Mutations in a nanobody modelled against a Eubacteriales nucleotidyltransferase domain-containing protein

The surface covered by the nanobody comprised one face of a helix, the loop after it and the edge of the adjoining strand in a nucleotidyltransferase domain-containing protein from Eubacteriales. It had a hydrophobic centre bordered by polar and charged residues. Structures and binding effects alike came from computer modelling, and none was measured.

Target sequence: MHSNKLVGDGKLDPLLEELKNELQKVYGSHLRSIILFGSYARGDYDPESDIDIMVLVDLDDAGQRQFSNALVEKVADIFIKYGVLISVIDSNYKDFNSRASYVPFYKNVIREGVVVYAV

Starting nanobody sequence: QVQLVESGGGSVQAGGSLRLSCAASGQKVYTDFEGWFRQAPGKEREGVAALYQTVIPDYYADSVKGRFTVSLDNAKNTVYLQMNSLKPEDTALYYCAAVIIDMGRGSWQKVIMYWGQGTQVTVSA

Backbone model:
Amino acid sequence: MHSNKLVGDGKLDPLLEELKNELQKVYGSHLRSIILFGSYARGDYDPESDIDIMVLVDLDDAGQRQFSNALVEKVADIFIKYGVLISVIDSNYKDFNSRASYVPFYKNVIREGVVVYAV
Amino acid sequence: QVQLVESGGGSVQAGGSLRLSCAASGQKVYTDFEGWFRQAPGKEREGVAALYQTVIPDYYADSVKGRFTVSLDNAKNTVYLQMNSLKPEDTALYYCAAVIIDMGRGSWQKVIMYWGQGTQVTVSA
């Protein structure tokens, strides 16, 4: 795991650490990685920018949907605490990795992304 | 796209009351969280009150407990913030907010957050 990122002048570190801990509670052993992407990862964010998060899990569509309520609850808890817009996408880790070379969105996440957590 | 429009702000003397409203428009979506934030000049935006549409109890910041009440009118698709016993320190721009989940095609789902442009509340001593 690379932990050499400085995001938002270090201001986001508490938020990202708490988000990591909460996502581990939601997905347990299914959680494979958490990637920050978008303007915060590039460093060109402004105060109204979303924090963009990709969550890779070893769950198919049906498995992901079983965690939808828990995901929303934990992300909303962080939202109310920090007052920052957060966008979270969960996706199957095998599907992401197999398509990363030709799906434009996935290529962008890999190119600009900052790994927050990985196993 | 969801648009949130706040109303009901204004000026009031300390001890007074106001009721803020938040109307949602645009595409119909499920919301699992609806709430209120506020931001005073020179301060960070803070959470004030929220409804979770799950088993989690409603949220209230310590500074507003017992004075503010958040509620939802499903028939009108409107969230309210009843603010009683207002104090000068409640002066702020008040934003309503929503959290939704969008279940896309394939193997992903996306949590999305919105807030409106805000409504000003001013409480004079």

Residues were numbered sequentially along each chain, without an antibody numbering scheme. Initially, nanobody CDR3 ran along the target strand and over the helix, CDR2 faced target Glu73 and Asp77, and CDR1 and framework residues gathered around target Phe79 and Ile80. All mutations were in the nanobody. Each candidate was made from, and compared with, the best design at that point, called the current lead.

The first candidate, Met103Arg/Val111Leu in CDR3, produced a large increase in predicted affinity. Arg103 kept methionine's contact with target Arg65, despite their like charges, and added a hydrogen bond to target Ser68. Leu111 preserved valine's backbone hydrogen bonding to target Val88 and its contacts with Leu71 and Val75, while also reaching Val72. A new polar bond and fuller hydrophobic packing could each have contributed. Both mutations were carried forward.

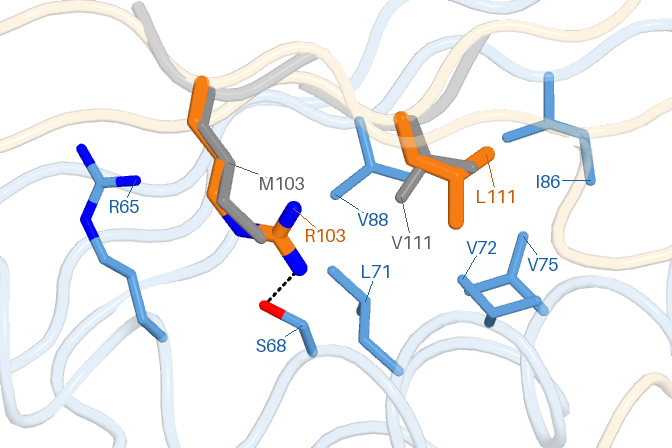
Val111Leu and Met103Arg near target Arg65, Ser68, Leu71, Val72 and Val75, with old side chains in gray, new ones in orange and target residues in blue. Throughout, dashed lines are the polar contacts of just the one model drawn; only those that persist from model to model count as bonds in the text.

With Phe33Leu/Gly104Asp/Tyr114His, in CDR1 and CDR3, computed binding went down sharply. Phe33 had covered target Ala76, Phe79 and Ile80, the Gly104 backbone had bonded to target Arg65, and Tyr114 had grazed target Leu85. The variant could not be placed reliably, so its contacts were unknown. Loss of the aromatic ring at 33 or of glycine's flexibility at 104 was a possible cause.

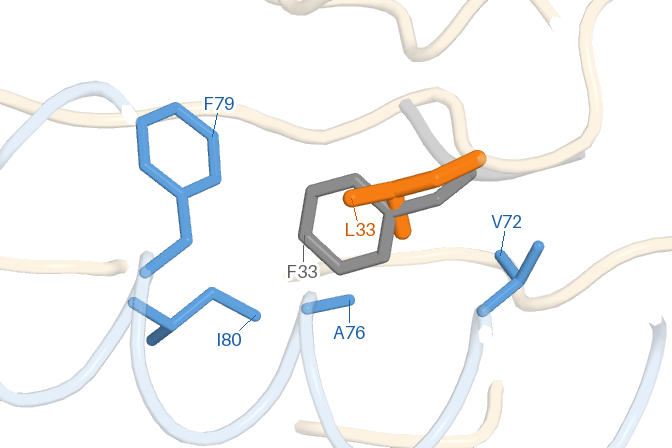
Phe33Leu beside target Val72, Ala76, Phe79 and Ile80.

Gln109Tyr, alone in CDR3, made the modelled interaction much weaker. Gln109 had hydrogen-bonded to target Ser68, Asp90 and the Gln64 backbone, while its main chain paired with that of Asp90. No dependable binding geometry emerged for the variant. A bulky ring probably could not replace a slender amide that both donates and accepts hydrogen bonds.

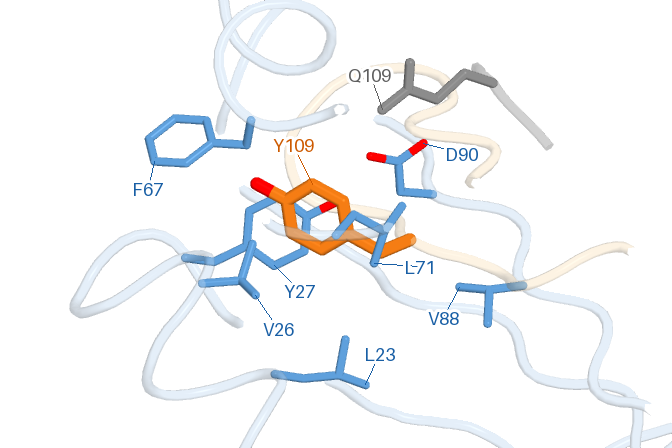
Gln109Tyr laid onto the earlier design's pose, near target Tyr27, Phe67, Leu71, Val88 and Asp90.

The CDR3 pair Ile101Arg/Ser107Asn gave a large predicted loss. Arg101 retained isoleucine's contact with target Val72 and added hydrogen bonds to target Ser68 and Asn69, but nanobody Arg103 lost its bond to Ser68, and Gln109 its bond to the Gln64 backbone. Position 107 kept a backbone bond to target Ser91 while losing bonds to Gln64, Asn92 and Asp95. The new bonds appeared to come at the expense of existing ones.

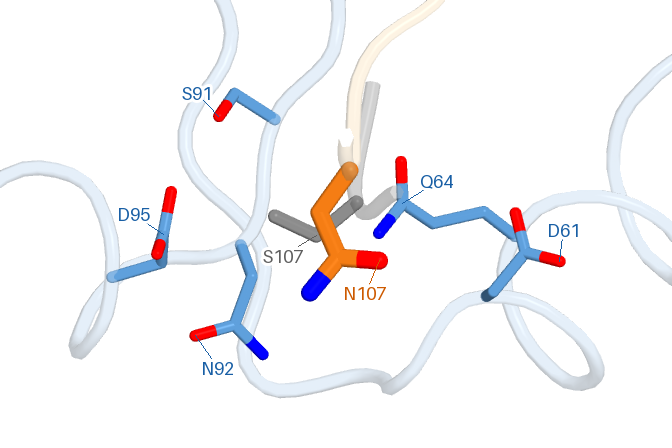
Ser107Asn among target Asp61, Gln64, Ser91, Asn92 and Asp95.

For Tyr52Val in CDR2, predicted affinity decreased greatly. Tyr52 had rested against target Glu73, Ala76 and Ile80 and hydrogen-bonded to Asp77. Valine only brushed Glu73 and Ile80, and nanobody Thr54 and Ile56 also lost their packing against Glu73. The short, nonpolar side chain apparently left this part of the loop poorly anchored.

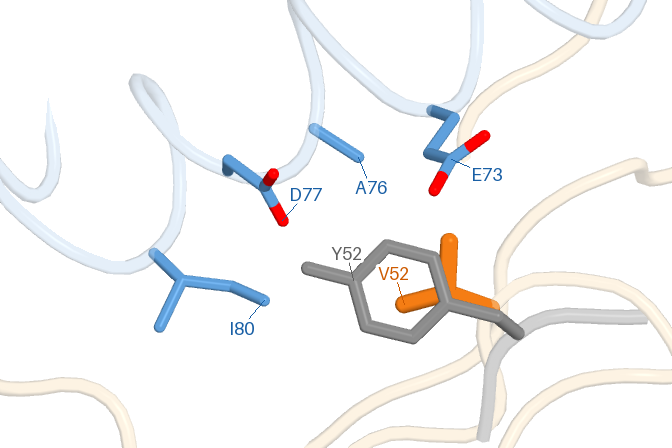
Tyr52Val facing target Glu73, Ala76, Asp77 and Ile80.

Pro57Arg/Ser107Asn/Trp108Ala, spanning CDR2 and CDR3, had a positive predicted effect. Pro57 had made no lasting contact, whereas Arg57 formed salt bridges with target Glu73 and Asp77, although nanobody Thr54 and Ile56 let go of Glu73. Asn107 gave up serine's hydrogen bonds, and Ala108 lost tryptophan's packing against target Ser91, leaving both with only glancing contacts. Charge pairing with the acidic patch plausibly outweighed these losses, though it was not tested separately. This candidate became the current lead.

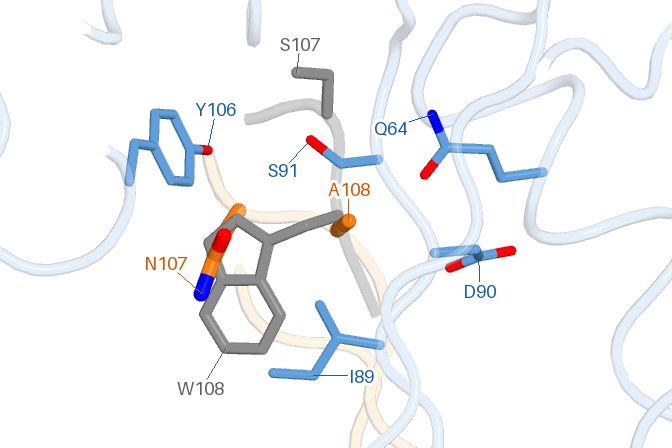
Ser107Asn and Trp108Ala near target Gln64, Ile89, Asp90 and Ser91, with the old binder laid onto the new pose.

After Phe33Tyr/Arg103Glu, in CDR1 and CDR3, the modelled interaction got far weaker. Tyr33 still met target Ala76 and Phe79 but no longer Ile80. Glu103 lay against target Arg65 without forming a salt bridge, and the hydrogen bonds from this position to Arg65 and Ser68 disappeared. Either mutation could have been responsible.

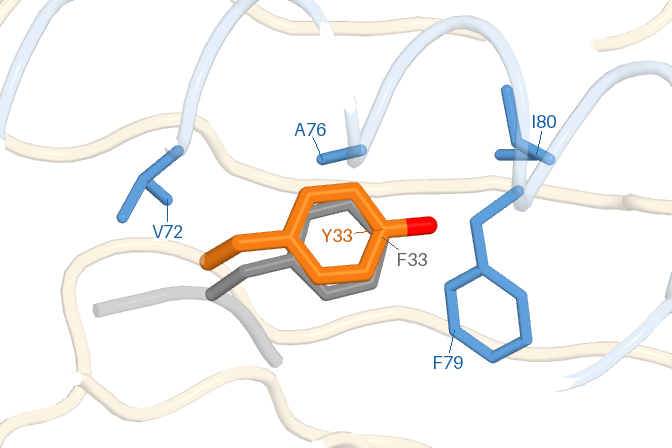
Phe33Tyr beside target Val72, Ala76, Phe79 and Ile80.

Thr54Ala/Gln109Tyr, in CDR2 and CDR3, lowered computed binding substantially. Ala54 touched target Asn69 as threonine had. Tyr109 lay against target Ser68, Leu71 and Asp90 and kept the main-chain pairing with Asp90, but lost glutamine's other hydrogen bonds. Together with the single mutant, this suggested that ring packing was a poor substitute for those bonds.

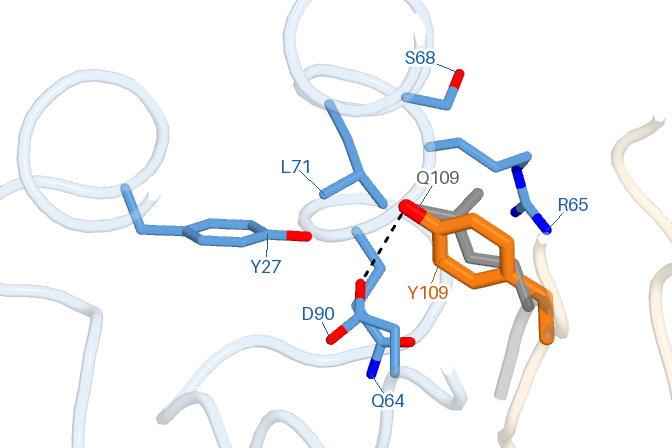
Gln109Tyr among target Gln64, Arg65, Ser68, Leu71 and Asp90.

Combining Tyr52Val/Ala97Ile/Arg103Glu across CDR2 and CDR3 led to a large predicted loss. Val52 again lacked the bond to target Asp77, and Glu103 those to target Arg65 and Ser68. Ile97 added target Leu85 to alanine's contact with Phe79, but framework Phe37 lost target Ile80 and Gly83, and framework Arg45 its salt bridge to target Glu48. Tyr52Val had been unfavorable alone and might have explained much of the decline.

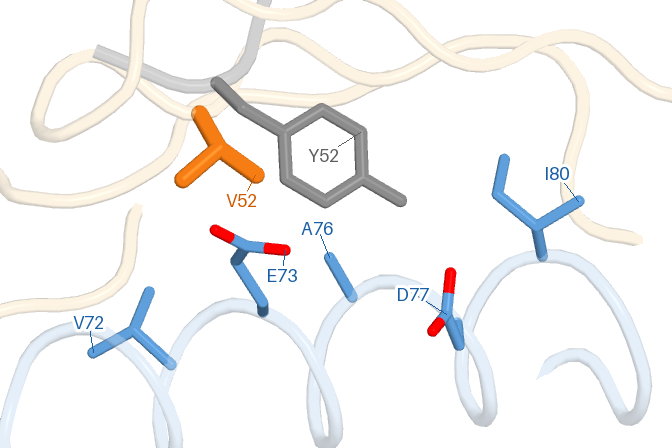
Tyr52Val facing target Val72, Glu73, Ala76, Asp77 and Ile80.

The predicted effect of Gln109Tyr/Met113Ile in CDR3 was strongly negative. The nanobody shifted on the target, and Tyr109 exchanged glutamine's polar network for packing against target Ser68, Leu71 and Val72 and main-chain bonding to Val88. The shorter, branched Ile113 kept target Phe79 and Leu85 but missed Val75 and Ile86, which methionine had reached. Its own cost could not be separated from that of Tyr109.

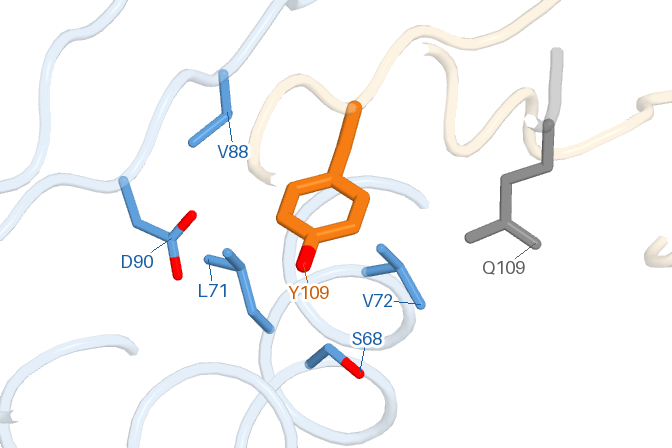
Gln109Tyr near target Ser68, Leu71, Val72, Val88 and Asp90, with the old binder laid onto the new pose.

Asp32Ser/Phe33Trp/Tyr52His, in CDR1 and CDR2, left predicted affinity essentially unchanged. Ser32 kept the contact with target Val72, and Trp33 covered target Ala76, Phe79 and Ile80 as phenylalanine had. His52 packed less extensively than tyrosine but still touched target Glu73 and bonded to Asp77. Similar chemistry seemed to preserve the main interactions, and the current lead was retained.

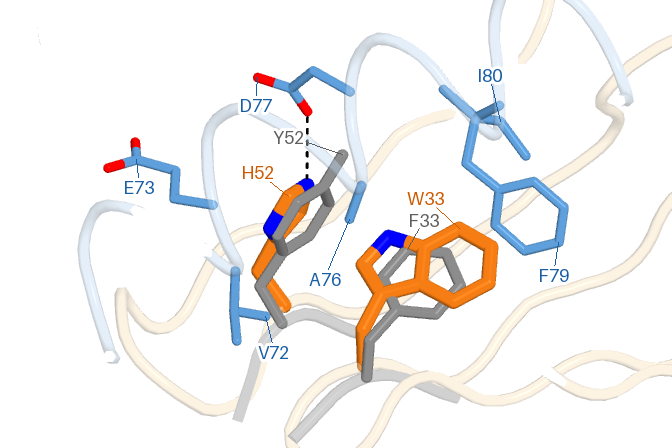
Tyr52His and Phe33Trp against target Glu73, Ala76, Asp77, Phe79 and Ile80.

Computed binding fell steeply with Ala50Met/Lys110His/Leu111Met, in CDR2 and CDR3. Met50 made firmer contact with target Ile80 than alanine, His110 kept target Ile89 and added a hydrogen bond to Ser87, and Met111 retained all of leucine's partners. Elsewhere, nanobody Asp32 lost target Val72 and nanobody Ile101 lost target Ser68. These modest changes did not explain the size of the drop.

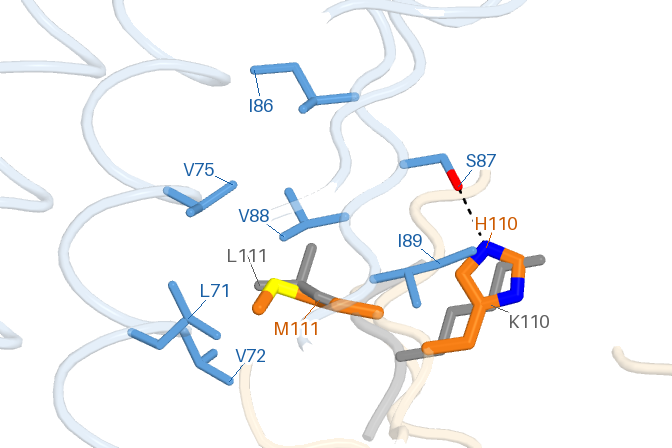
Leu111Met and Lys110His near target Leu71, Val72, Val75, Ser87, Val88 and Ile89.

Phe33Tyr/Tyr52Arg/Val55Thr, in CDR1 and CDR2, greatly weakened the modelled interaction. Nanobody Val55 had lain against target Glu73, close to the helix contacts of Phe33 and Tyr52. The variant's placement was too uncertain to assign new contacts. Arginine might have seemed suited to the acidic patch, but it removed a ring and added a positive charge near nanobody Arg57, either of which could have been costly.

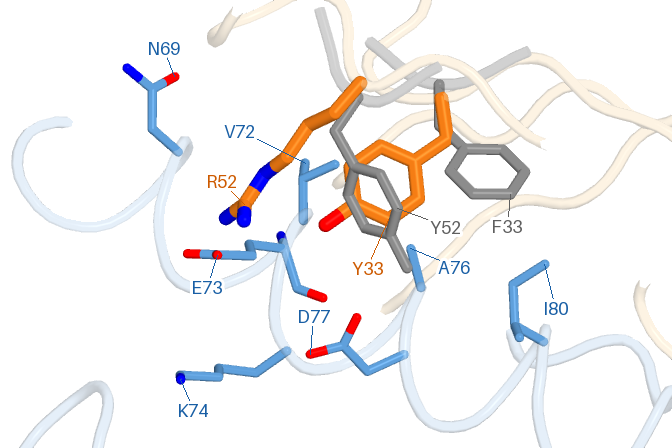
Phe33Tyr and Tyr52Arg laid onto the earlier design's pose, near target Val72, Glu73, Ala76, Asp77 and Ile80.

With Tyr52Phe/Leu111Ile, in CDR2 and CDR3, predicted affinity decreased. Phe52 stayed against target Ala76 and Asp77 but lost Glu73 and, lacking a hydroxyl, the hydrogen bond to Asp77. Ile111 kept leucine's contacts with target Leu71, Val72, Val75 and Val88. The missing hydroxyl was the likelier cause, although a poorer fit of isoleucine was not excluded.

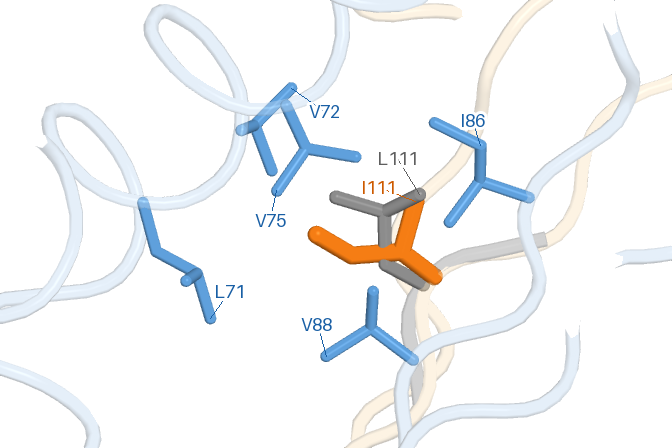
Leu111Ile among target Leu71, Val72, Val75, Ile86 and Val88.

A large predicted loss followed Asp32Asn/Tyr52Lys/Ile101Val, which altered each CDR. Asn32 still touched target Val72, while the smaller Val101 lost target Ser68 and only skimmed Val72. Lys52 formed a salt bridge with target Asp77 but lacked tyrosine's packing, and nanobody Arg57 lost its bridges to Glu73 and Asp77. The two positive side chains may have competed for the same patch.

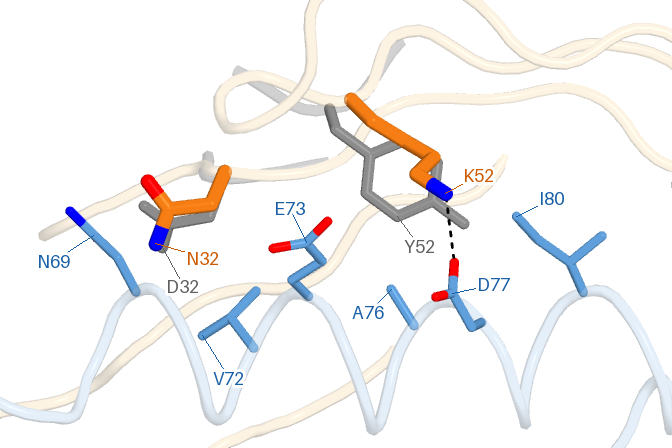
Tyr52Lys and Asp32Asn near target Asn69, Val72, Glu73, Ala76 and Asp77.

Ile112Asn, alone in CDR3, made computed binding go up. Ile112 had no persistent target contact, and asparagine only grazed target Ile86 and Ser87. Farther away, nanobody Thr54 gained contact with target Val72, and nanobody Arg103 settled against target Ser68 and hydrogen-bonded to Asn69. The benefit was therefore probably indirect, perhaps through better seating of the loop. This candidate became the current lead.

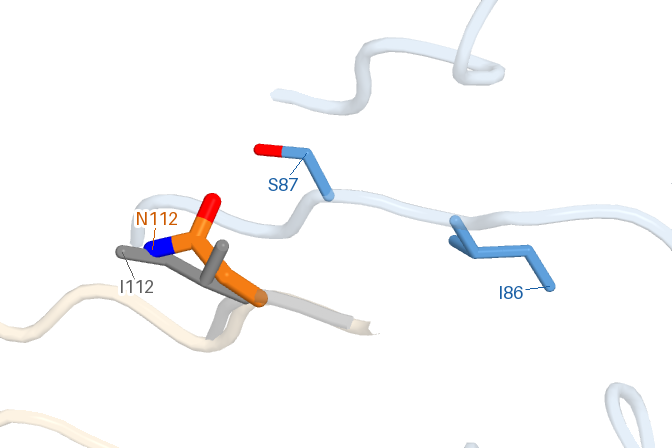
Ile112Asn beside target Ile86 and Ser87.

Phe33Tyr/Thr54Ser, in CDR1 and CDR2, had a negative predicted effect. Tyr33 matched phenylalanine's contacts in the current lead, target Ala76 and Phe79, but brought a hydroxyl to a nonpolar site. Ser54, lacking threonine's methyl group, kept target Asn69 and lost Val72. Either difference could have accounted for the decline.

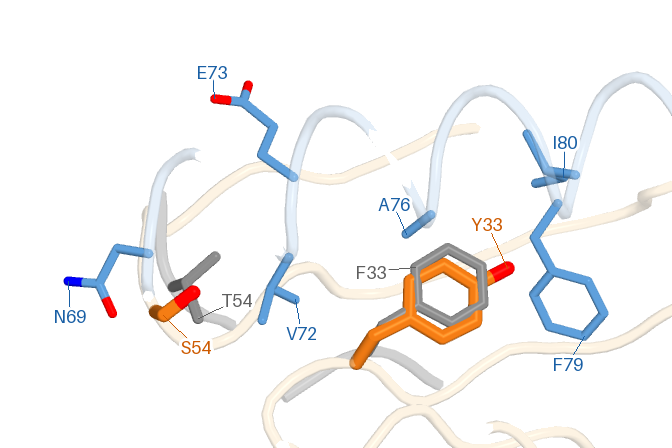
Phe33Tyr and Thr54Ser near target Asn69, Val72, Ala76, Phe79 and Ile80.

The best design overall carried Pro57Arg/Met103Arg/Ser107Asn/Trp108Ala/Val111Leu/Ile112Asn. Its interface was modelled with confidence, and its predicted affinity was far above that of the starting nanobody.

Final nanobody sequence: QVQLVESGGGSVQAGGSLRLSCAASGQKVYTDFEGWFRQAPGKEREGVAALYQTVIRDYYADSVKGRFTVSLDNAKNTVYLQMNSLKPEDTALYYCAAVIIDRGRGNAQKLNMYWGQGTQVTVSA

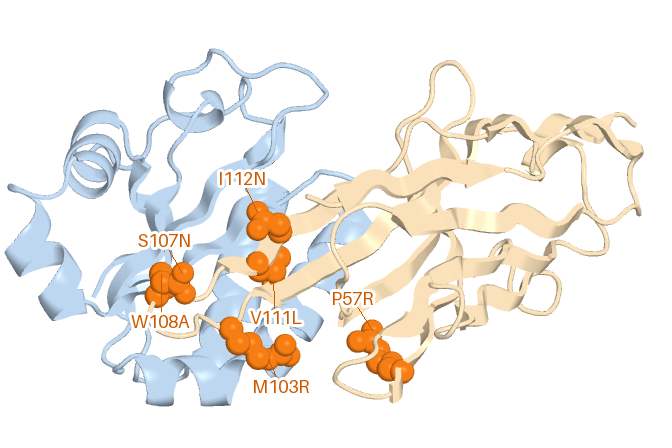
The whole final complex, with the target in pale blue, the nanobody in pale orange and side chains that differ from the start as orange spheres.

Overall, the predictions favored hydrophobic cover for the centre of the site, with nanobody Leu111 on target Leu71, Val72 and Val75, and nanobody Phe33, Phe37, Met113 and Trp115 around target Phe79. At target Glu73 and Asp77, they favored arginine at nanobody position 57 and a hydrogen-bonding ring at 52, where tyrosine served and histidine was tolerated in combination. At the other end, they favored nanobody Gln109 bonded to target Gln64, Ser68 and Asp90, nanobody Arg103 near target Ser68 and Asn69, and asparagine at nanobody position 112. Main-chain pairing from nanobody positions 109 and 111 to the target strand was retained in the best design.

The clearest mutations to avoid were Tyr52Val and Gln109Tyr, each predicted to be costly alone. Tyrosine at 33, glutamate at 103, and lysine, arginine or phenylalanine at 52 appeared only in combinations with weaker computed binding, so the evidence against them was less direct. New contacts generally brought no predicted gain when the bonds at nanobody positions 52, 57 or 109 were lost.